The target is the bacterial ribosomal silencing factor RsfS.

Target sequence: MNSSKLSKFIAKSMDGKKAENIIIINLKKIKNSVTDYFVLATGNSNIHIESIANGIEYDVFKKFNEKPWNKEGVNNSEWVLIDFINVVAHIFNPDTRETYNLEKLWGDGDLINNNNEKK

Starting antibody Fv, with heavy and light chains each numbered sequentially: VH: EVQLVESGGGLVQPGGSLKLSCAASGFTFSSSGMNWVRQAPGKGLEWVARIYSKSWNYDTYYADSVKDRFTISRDDSKNTAYLQMNNLKTEDTAVYYCARFRYSIEEISFYWGQGTLVTVSS VL: QTVVTQEPSLTVSPGGTVTLTCGSSTGPGPYAGIRNWVQQKPGQAPRGLIGSTSNRLSGTPARFSGSLLGGKAALTLSGVQPEDEAEYYCLLLTAKHGVFGGGTKLTVL

The predicted pose of the binder on its target:
């Protein structure tokens, strides 16, 4: 499956569930990267986060007949991740999103559009 | 070539102050986050502080052990990072390293200075 | 709050294989931060070995490899050389903080 296509589809699924601050991080150009893309979103309650996560699973299965390799964090719904091998979806509550801030962590000097570092 | 050179270490009494400098060359300093890491004699490495680049509003973060006593800063026009250390304690005795941890699409790189010794003793 | 856990010491024979592990108390799985491996020999500054779980940094010999193992970062040395005797730190970088593990002292006998 094309990981770029899957990442965009997941972002649209998140948007359809009214997730906030949806960001795609492109990890594909990083040598020996553990995955191709992260797709990040924020849900405003445990129920909302669960709805976003379930929506992603449903939509991806309906469109691509694919199930996740792994899911984590569902019980407490502060940070849920859904691992499709080449794309990992992350749904945070607002406090957890700010604490871990994966976009800042992975984007220091490098934007989602893959800008090169100046020499 | 990338170089990081720490200076400003020395002997200081408890309760005193000291300011460390890290002069950087060989890369675009203004687009890079910078870190301070220390190592007490015979002990492991301890991360101390980070300052982000201008693109992240120069945000700063500190280890709990130094929060409210230490201030990390930078001057992009001088390619220099700083660590202002106030109310020093004997526990702050360490070699202090300046470090750059870079995660770009094209390169992942770690650069370290040689360190500067800070001794806090009566 | 965040604790990074490493084996305190390990021993390996020259030519042998050893795996060092790095556990973290934060978040779900290996994505809670960027996990890195740093080598330090006595009297020397630290040296980066592996960045972002599996990327060998410049000058890191091919016998060093990084991976994920059961939700932990792992550093595997295959064909260990006497000069690999050193202390190895796992460094967890989050957006706000860095956290070093206690270090693993590798003895080559």
């Amino acid at each position: 499956m094309n990981s770029s296509k899957l990442s965009k589809f997941i972002a649209k699924s998140m948007d359809g569930k009214k997730a906030e601050n949806i960001i795609i991080i492109n990890l594909k150009k990083i040598k020996n990267s553990v995955t191709d893309y992260f797709v990040l979103a924020t849900g405003n309650s445990n129920i909302h986060i669960e709805s976003i996560a379930n929506g992603i699973e449903y939509d991806v299965f309906k469109k691509f007949n694919e199930k996740p390799w792994n899911k984590e964090g569902v019980n407490n719904s502060e940070w849920v991740l859904i691992d499709f091998i080449n794309v990992v979806a992350h749904i945070f509550n607002p406090d957890t999103r700010e604490t871990y801030n994966l976009e800042k962590l992975w984007g220091d000097g490098d934007l989602i559009n893959n800008n090169n570092e100046k020499k | 070539e990338v170089q990081l050179v720490e200076s400003g270490g020395g002997l200081v009494q408890p309760g005193g102050s000291l300011k460390l400098s890290c002069a950087a060359s060989g890369f675009t300093f203004s687009s890079s986050g910078m870190n301070w890491v220390r190592q007490a004699p015979g002990k492991g490495l301890e991360w101390v502080a980070r300052i982000y680049s201008k693109s992240w509003n120069y945000d700063t973060y500190y280890a709990d052990s130094v929060k409210d006593r230490f201030t990390i800063s930078r001057d992009d026009s001088k390619n220099t990072a700083y660590l202002q250390m106030n109310n020093l304690k004997t526990e702050d005795t360490a070699v202090y390293y300046c470090a750059r941890f870079r995660y770009s699409i094209e390169e992942i790189s770690f650069y370290w200075g040689q360190g500067t010794l800070v001794t806090v003793s009566s | 709050q965040t604790v990074v856990t490493q084996e305190p010491s390990l021993t390996v024979s020259p030519g042998g294989t050893v795996t060092l592990t790095c556990g973290s108390s934060t978040g779900p799985g290996p994505y809670a931060g960027i996990r890195n491996w740093v080598q330090q020999k006595p009297g020397q500054a630290p040296r980066g070995l592996i960045g972002s779980t599996s990327n060998r940094l410049s000058g890191t010999p091919a016998r060093f490899s990084g991976s994920l193992l059961g939700g932990k970062a792992a550093l595997t040395l295959s064909g260990v050389q006497p000069e690999d005797e050193a202390e190895y730190y796992c460094l967890l970088l989050t957006a706000k903080h860095g956290v070093f593990g206690g270090g693993t002292k590798l003895t080559v006998l």

Every structure and binding outcome here is a prediction, with no experimental measurement behind it.

Round 1 makes three heavy replacements: W to F at position 56, R to Y at position 102 and I to L at position 105. Computed binding falls far below that of the starting design. Heavy W56 originally rests against target E103, K104 and G107, heavy I105 meets target K29, and heavy R102 has no stable partner. The variant cannot be placed reliably on the target, so its contacts offer no explanation.

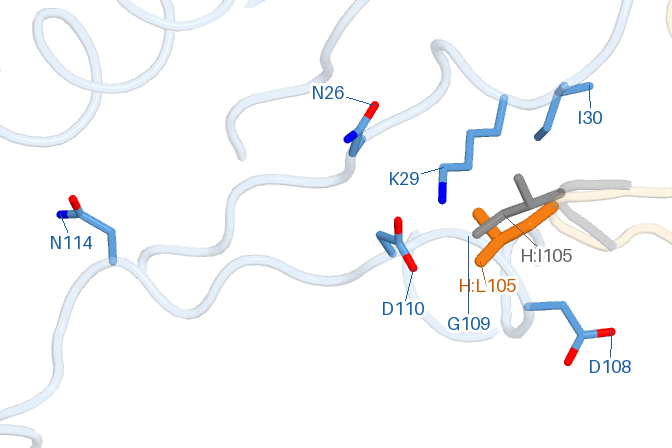
Heavy I to L at position 105 near target K29 and I30, with the old side chain gray, the new one orange and target residues blue. Dashes in these pictures mark polar contacts in a single prediction; the text counts only contacts that most of the models share.

Round 2 changes light P to A at position 28, Y to F at position 31 and T to V at position 53. Computed binding stays about level, and the starting design is kept. Light P28 covers target E72, W79 and L81, whereas alanine reaches only W79. Meanwhile, light F31 adds target L81, and light V53 sits more firmly against target V34. These nonpolar gains may offset the losses.

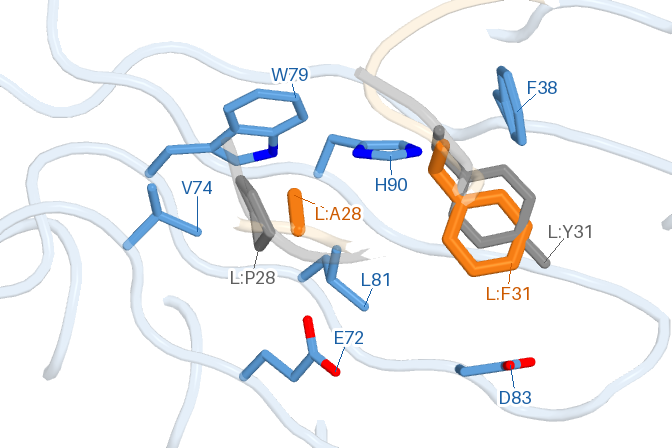
Light Y to F at position 31 and P to A at position 28, with target F38, W79 and L81.

Round 3 combines heavy S to H at position 32 with light A to F at position 32 and T to I at position 53. Computed binding goes down. Beforehand, light A32 lies against target W79, light T53 grazes target V34, and heavy S32 makes no lasting contact. Phenylalanine may be too bulky beside target W79, but there is no dependable model of the variant to confirm it.

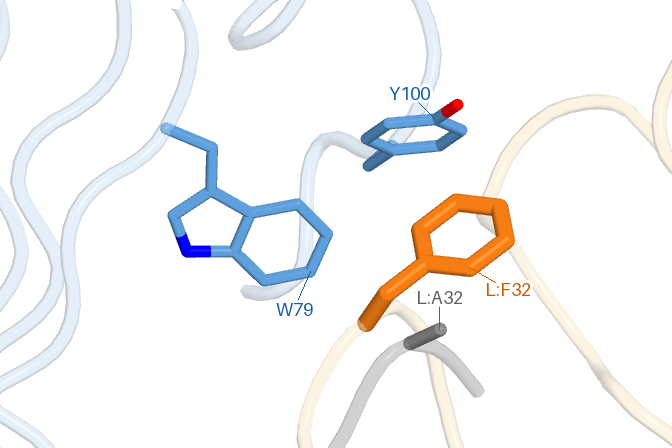
Light A to F at position 32, beside target W79 and Y100.

Round 4 pairs heavy Y to Q at position 52 with light L to I at position 93. Computed binding drops sharply. Heavy Y52 normally lies along target K104 and D108, while light L93 only brushes target L105. Losing an aromatic face against the lysine's carbon chain is a plausible cost, though the new arrangement is uncertain and neither replacement is tested alone.

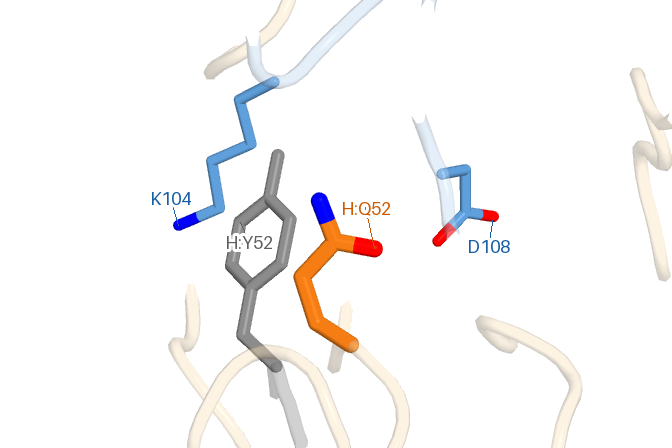
Heavy Y to Q at position 52, with target K104 and D108.

Round 5 tries heavy Y to L at position 52 and W to Y at position 56, plus light K to H at position 96. The result is a large fall in computed binding. Both original heavy rings touch target K104, and light K96 meets target E98. No trustworthy pose emerges, but together with rounds 1 and 4, this suggests that the rings around target K104 are hard to replace.

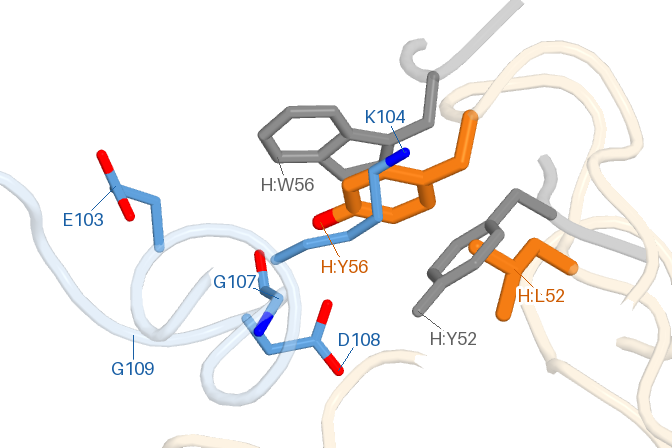
Heavy W to Y at position 56 and Y to L at position 52, near target E103, K104 and D108.

Round 6 brings heavy R to P at position 102 and Y to W at position 103, with light S to F at position 54. Computed binding hardly moves, and none is retained. Heavy position 102 lacks a regular partner either way. Heavy W103 skims target K104, L105, G107 and D108, where tyrosine skims only D108, and light position 54 trades a faint contact with target N32 for one with V34. The larger rings seem to add no firm packing.

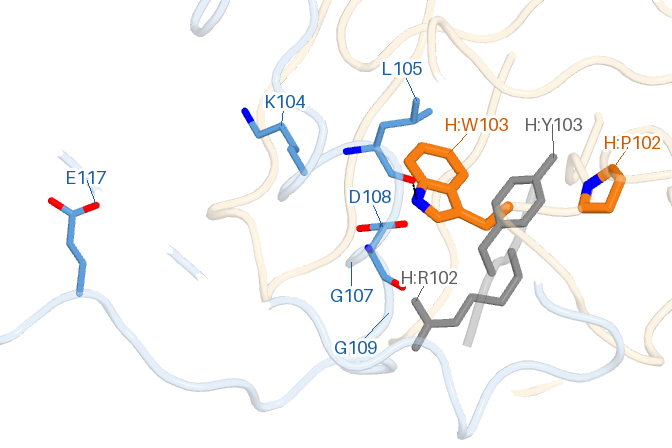
Heavy Y to W at position 103 and R to P at position 102, with target K104, L105 and D108.

Round 7 tests light Y to F at position 31 alone. Computed binding declines. The ring keeps target V34, F38, V88 and H90 and adds L81. Nearby, light T94 and A95 pick up target Y100, while light A95 leaves target L105. Tyrosine's hydroxyl therefore appears useful, although the contacts do not clearly say why. The companion replacements in round 2 may have masked this cost.

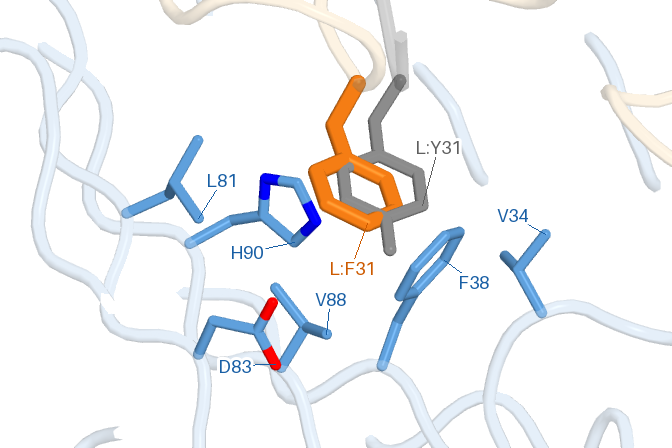
Light Y to F at position 31, among target F38, L81, D83, V88 and H90.

Round 8 changes light T to L at position 94. Computed binding goes up greatly, making this the best design so far. Both side chains merely graze target L105. Elsewhere, heavy I108 gains packing against target I30, and light Y31 loses target V34. These contacts do not account for so large a gain. Leucine might favor a better loop shape than the beta-branched threonine does.

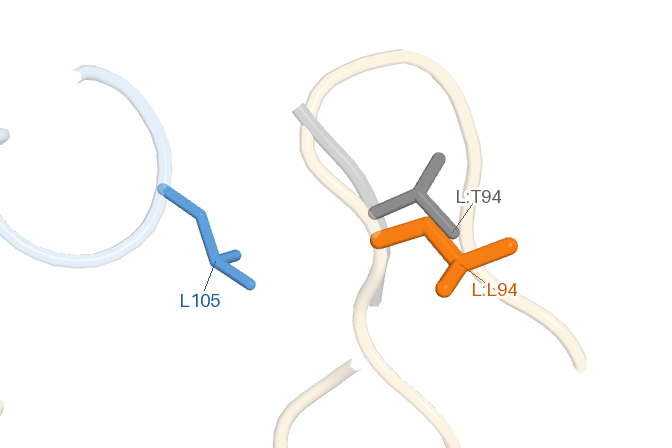
Light T to L at position 94, beside target L105.

Round 9, built on the design with light L94, changes light T to V at position 26 and A to W at position 95. Computed binding goes down steeply. Light position 26 stays marginal to target Y100. The tryptophan keeps alanine's contacts with target N101 and L105, adds Y100 and K104, and hydrogen bonds to the T99 backbone. Despite other gains, hydrogen bonds vanish between heavy G33 and target D108, heavy Y61 and target K104, and light Y31 and target D83. Accommodating the bulk may disturb polar contacts elsewhere.

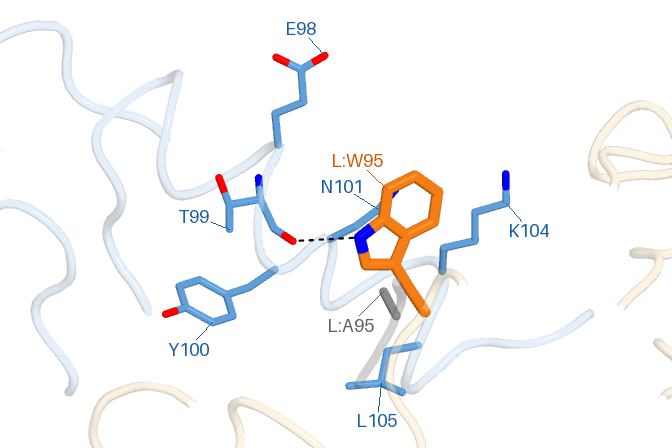
Light A to W at position 95, with target T99, Y100, N101, K104 and L105.

Round 10 introduces light P to W at position 28 and I to N at position 34. Computed binding ends up far lower. In the best design so far, light P28 fits against target V74, W79 and L81, and light I34 against target L105 and W106. Their successors make only glancing contacts, and the binder shifts, bringing heavy Y103 and I108 onto target W106. Two hydrophobic patches probably lose their fit at once.

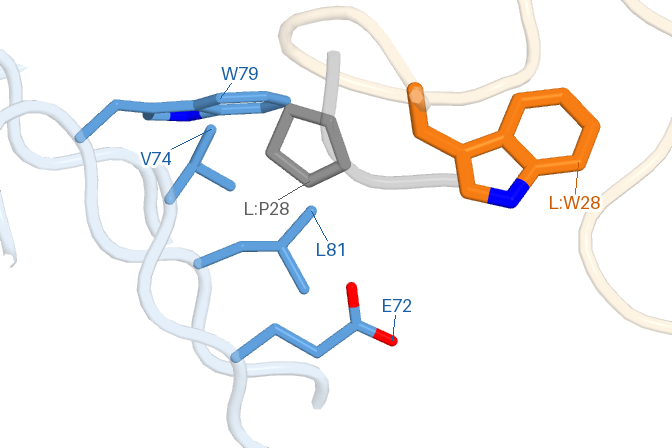
Light P to W at position 28, near target V74, W79 and L81.

Round 11 changes light T to F at position 53 and K to N at position 96. This lowers computed binding. Light position 53 contacts target V34 with either residue. Light K96 forms a salt bridge with target E98, whereas neutral asparagine hydrogen bonds to the target T99 backbone. The missing charge pair is a likely cost, though light P28 also loses target L81.

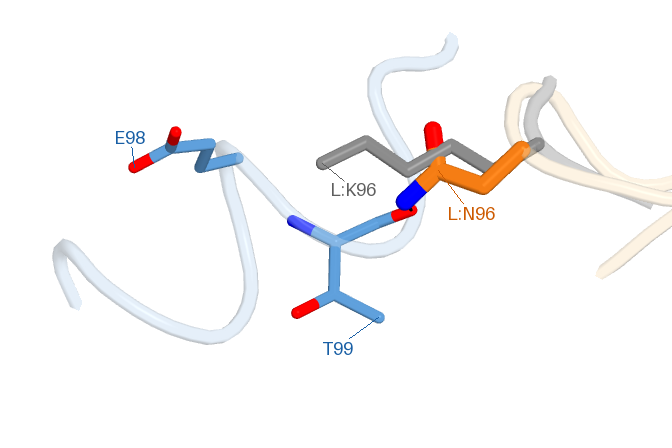
Light K to N at position 96, with target E98 and T99.

Round 12 combines heavy G to E at position 33 with light A to D at position 32 and S to N at position 52. Computed binding rises, and all three are carried forward. Light D32 keeps target W79 and adds Y100. Light N52 reaches further than the loosely engaged serine, hydrogen bonding to target S33 and resting on W106. Heavy E33 gives up glycine's backbone hydrogen bond to target D108, so gains on the light chain may outweigh a loss on the heavy chain.

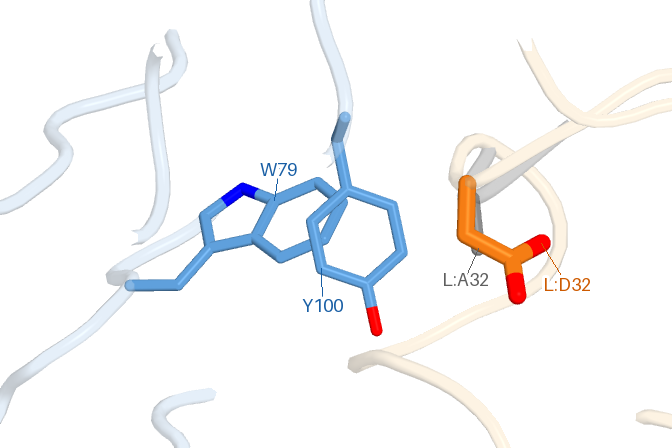
Light A to D at position 32, beside target W79 and Y100.

Round 13 tries heavy Y to K at position 103 and I to V at position 105, with light Y to T at position 31. Computed binding plunges. In the best design so far, heavy Y103 brushes target I30, heavy I105 holds target K29, and light Y31 nestles against target F38, L81 and V88 while hydrogen bonding to D83. Threonine is probably too short to fill that site, but the variant has no reliable placement to check.

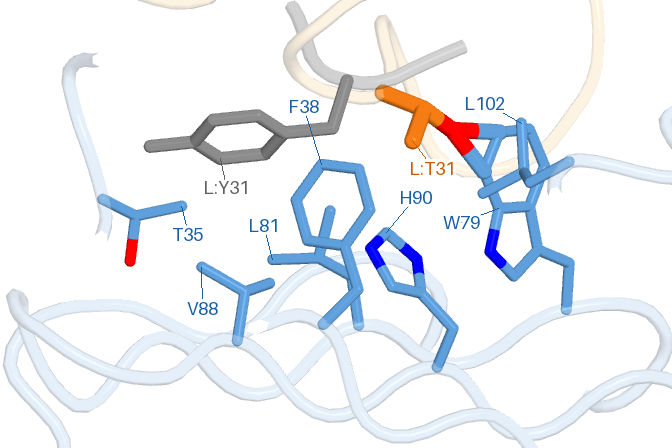
Light Y to T at position 31, among target F38, L81 and V88.

Round 14 makes heavy I to Q at position 105, heavy I to Q at position 108 and light P to I at position 28. Computed binding decreases. Heavy Q108 improves contact with target K31, but heavy Q105 loses the backbone hydrogen bond and close packing with target K29. Light I28 retains target W79 while dropping E72 and V74. Either loss could contribute, as could the broken bond between light N52 and target S33.

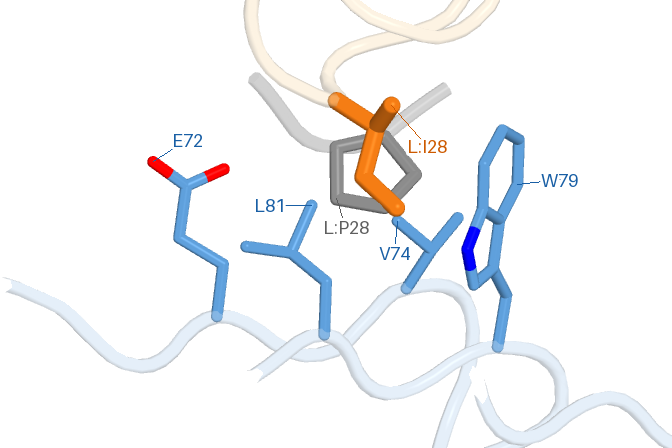
Light P to I at position 28, with target E72, V74 and W79.

Round 15 joins heavy I to P at position 108 with light I to Q at position 34 and N to D at position 55. Computed binding goes down. Light D55 exchanges a hydrogen bond to the target K31 backbone for a salt bridge with that lysine and a hydrogen bond to target N32. However, heavy P108 loses touch with the target, light N52 releases target S33, and polar light Q34 now covers hydrophobic target L105 and W106. The new charge pair apparently cannot repay these costs.

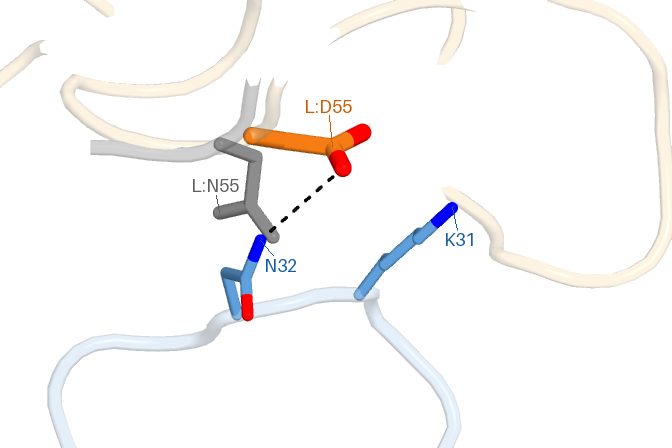
Light N to D at position 55, beside target K31 and N32.

Round 16 changes heavy E to S at position 33 and I to S at position 105. Computed binding goes up, and both are kept. Unlike the unengaged glutamate, heavy S33 hydrogen bonds to target D108 through both backbone and side chain. Heavy S105 does likewise with target D110, staying against K29 but losing the backbone bond to it. Heavy R102 also bonds to the target D108 backbone, although light Y31 loses its bond to target D83. Small hydroxyl groups seem well suited to this acidic loop.

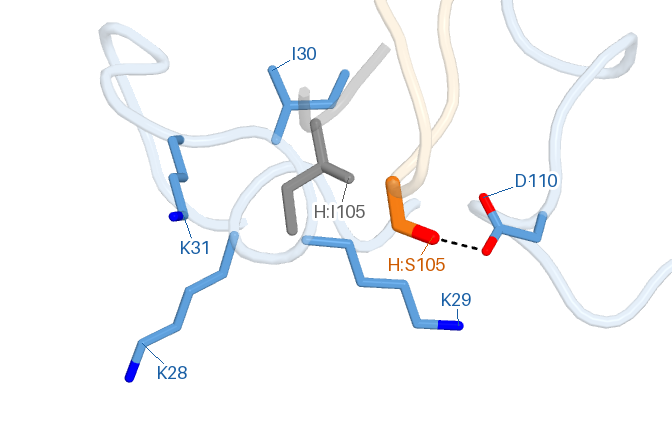
Heavy I to S at position 105, near target K29 and D110.

Round 17 makes heavy S to D at position 53 and R to P at position 102. Computed binding falls a long way. Heavy position 53 has no steady partner before or after. Proline loses arginine's bond to target D108, the binder shifts, and heavy S33 loses its bonds to that aspartate too. The same proline is tolerated in round 6, perhaps because arginine has no bond to lose there. The added negative charge may also contribute.

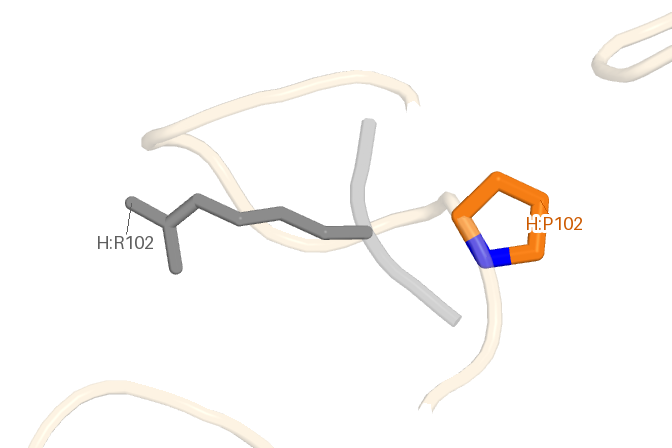
Heavy R to P at position 102, with the old binder laid onto the new pose and no target residue near enough to draw.

The best design overall comes from round 16, with computed binding far above the start. It carries heavy S33 and S105 and light D32, N52 and L94.

Its sequence: VH: EVQLVESGGGLVQPGGSLKLSCAASGFTFSSSSMNWVRQAPGKGLEWVARIYSKSWNYDTYYADSVKDRFTISRDDSKNTAYLQMNNLKTEDTAVYYCARFRYSSEEISFYWGQGTLVTVSS VL: QTVVTQEPSLTVSPGGTVTLTCGSSTGPGPYDGIRNWVQQKPGQAPRGLIGNTSNRLSGTPARFSGSLLGGKAALTLSGVQPEDEAEYYCLLLLAKHGVFGGGTKLTVL

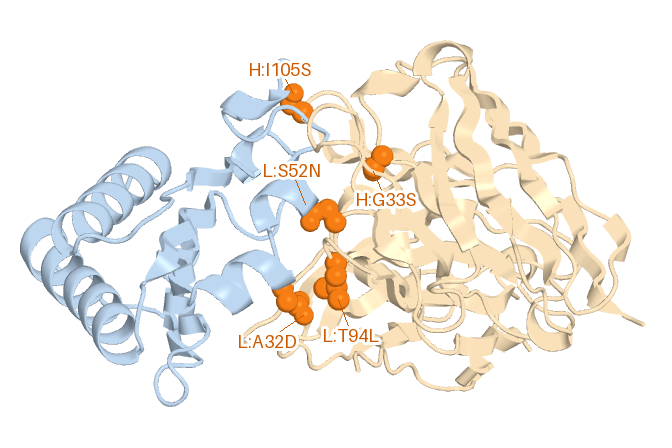
The whole final complex, with the target pale blue, the binder pale orange and side chains that differ from the start as orange spheres.

On the heavy chain, the predictions favor surrounding target K104 with aromatic heavy Y52 and W56, a salt bridge from heavy D59 and a hydrogen bond from heavy Y61. At target D108 and D110, they favor small hydrogen bond donors at heavy positions 33 and 105, supported by heavy R102.

On the light chain, they favor proline at position 28 against target W79, tyrosine at 31 against target F38, L81 and V88, and hydrophobic isoleucine at 34 against target L105 and W106. Aspartate at light position 32, asparagine at 52, a small residue at 95 and lysine at 96, facing target E98, complete the pattern. Only the preferences for light Y31 and light L94 rest on single replacements, and the latter brings a large predicted gain with little direct contact.

The predictions argue against shrinking the central aromatic rings, putting large rings at light positions 28, 32 or 95, making light position 34 polar, or accepting a new local contact at the expense of hydrogen bonds across the interface.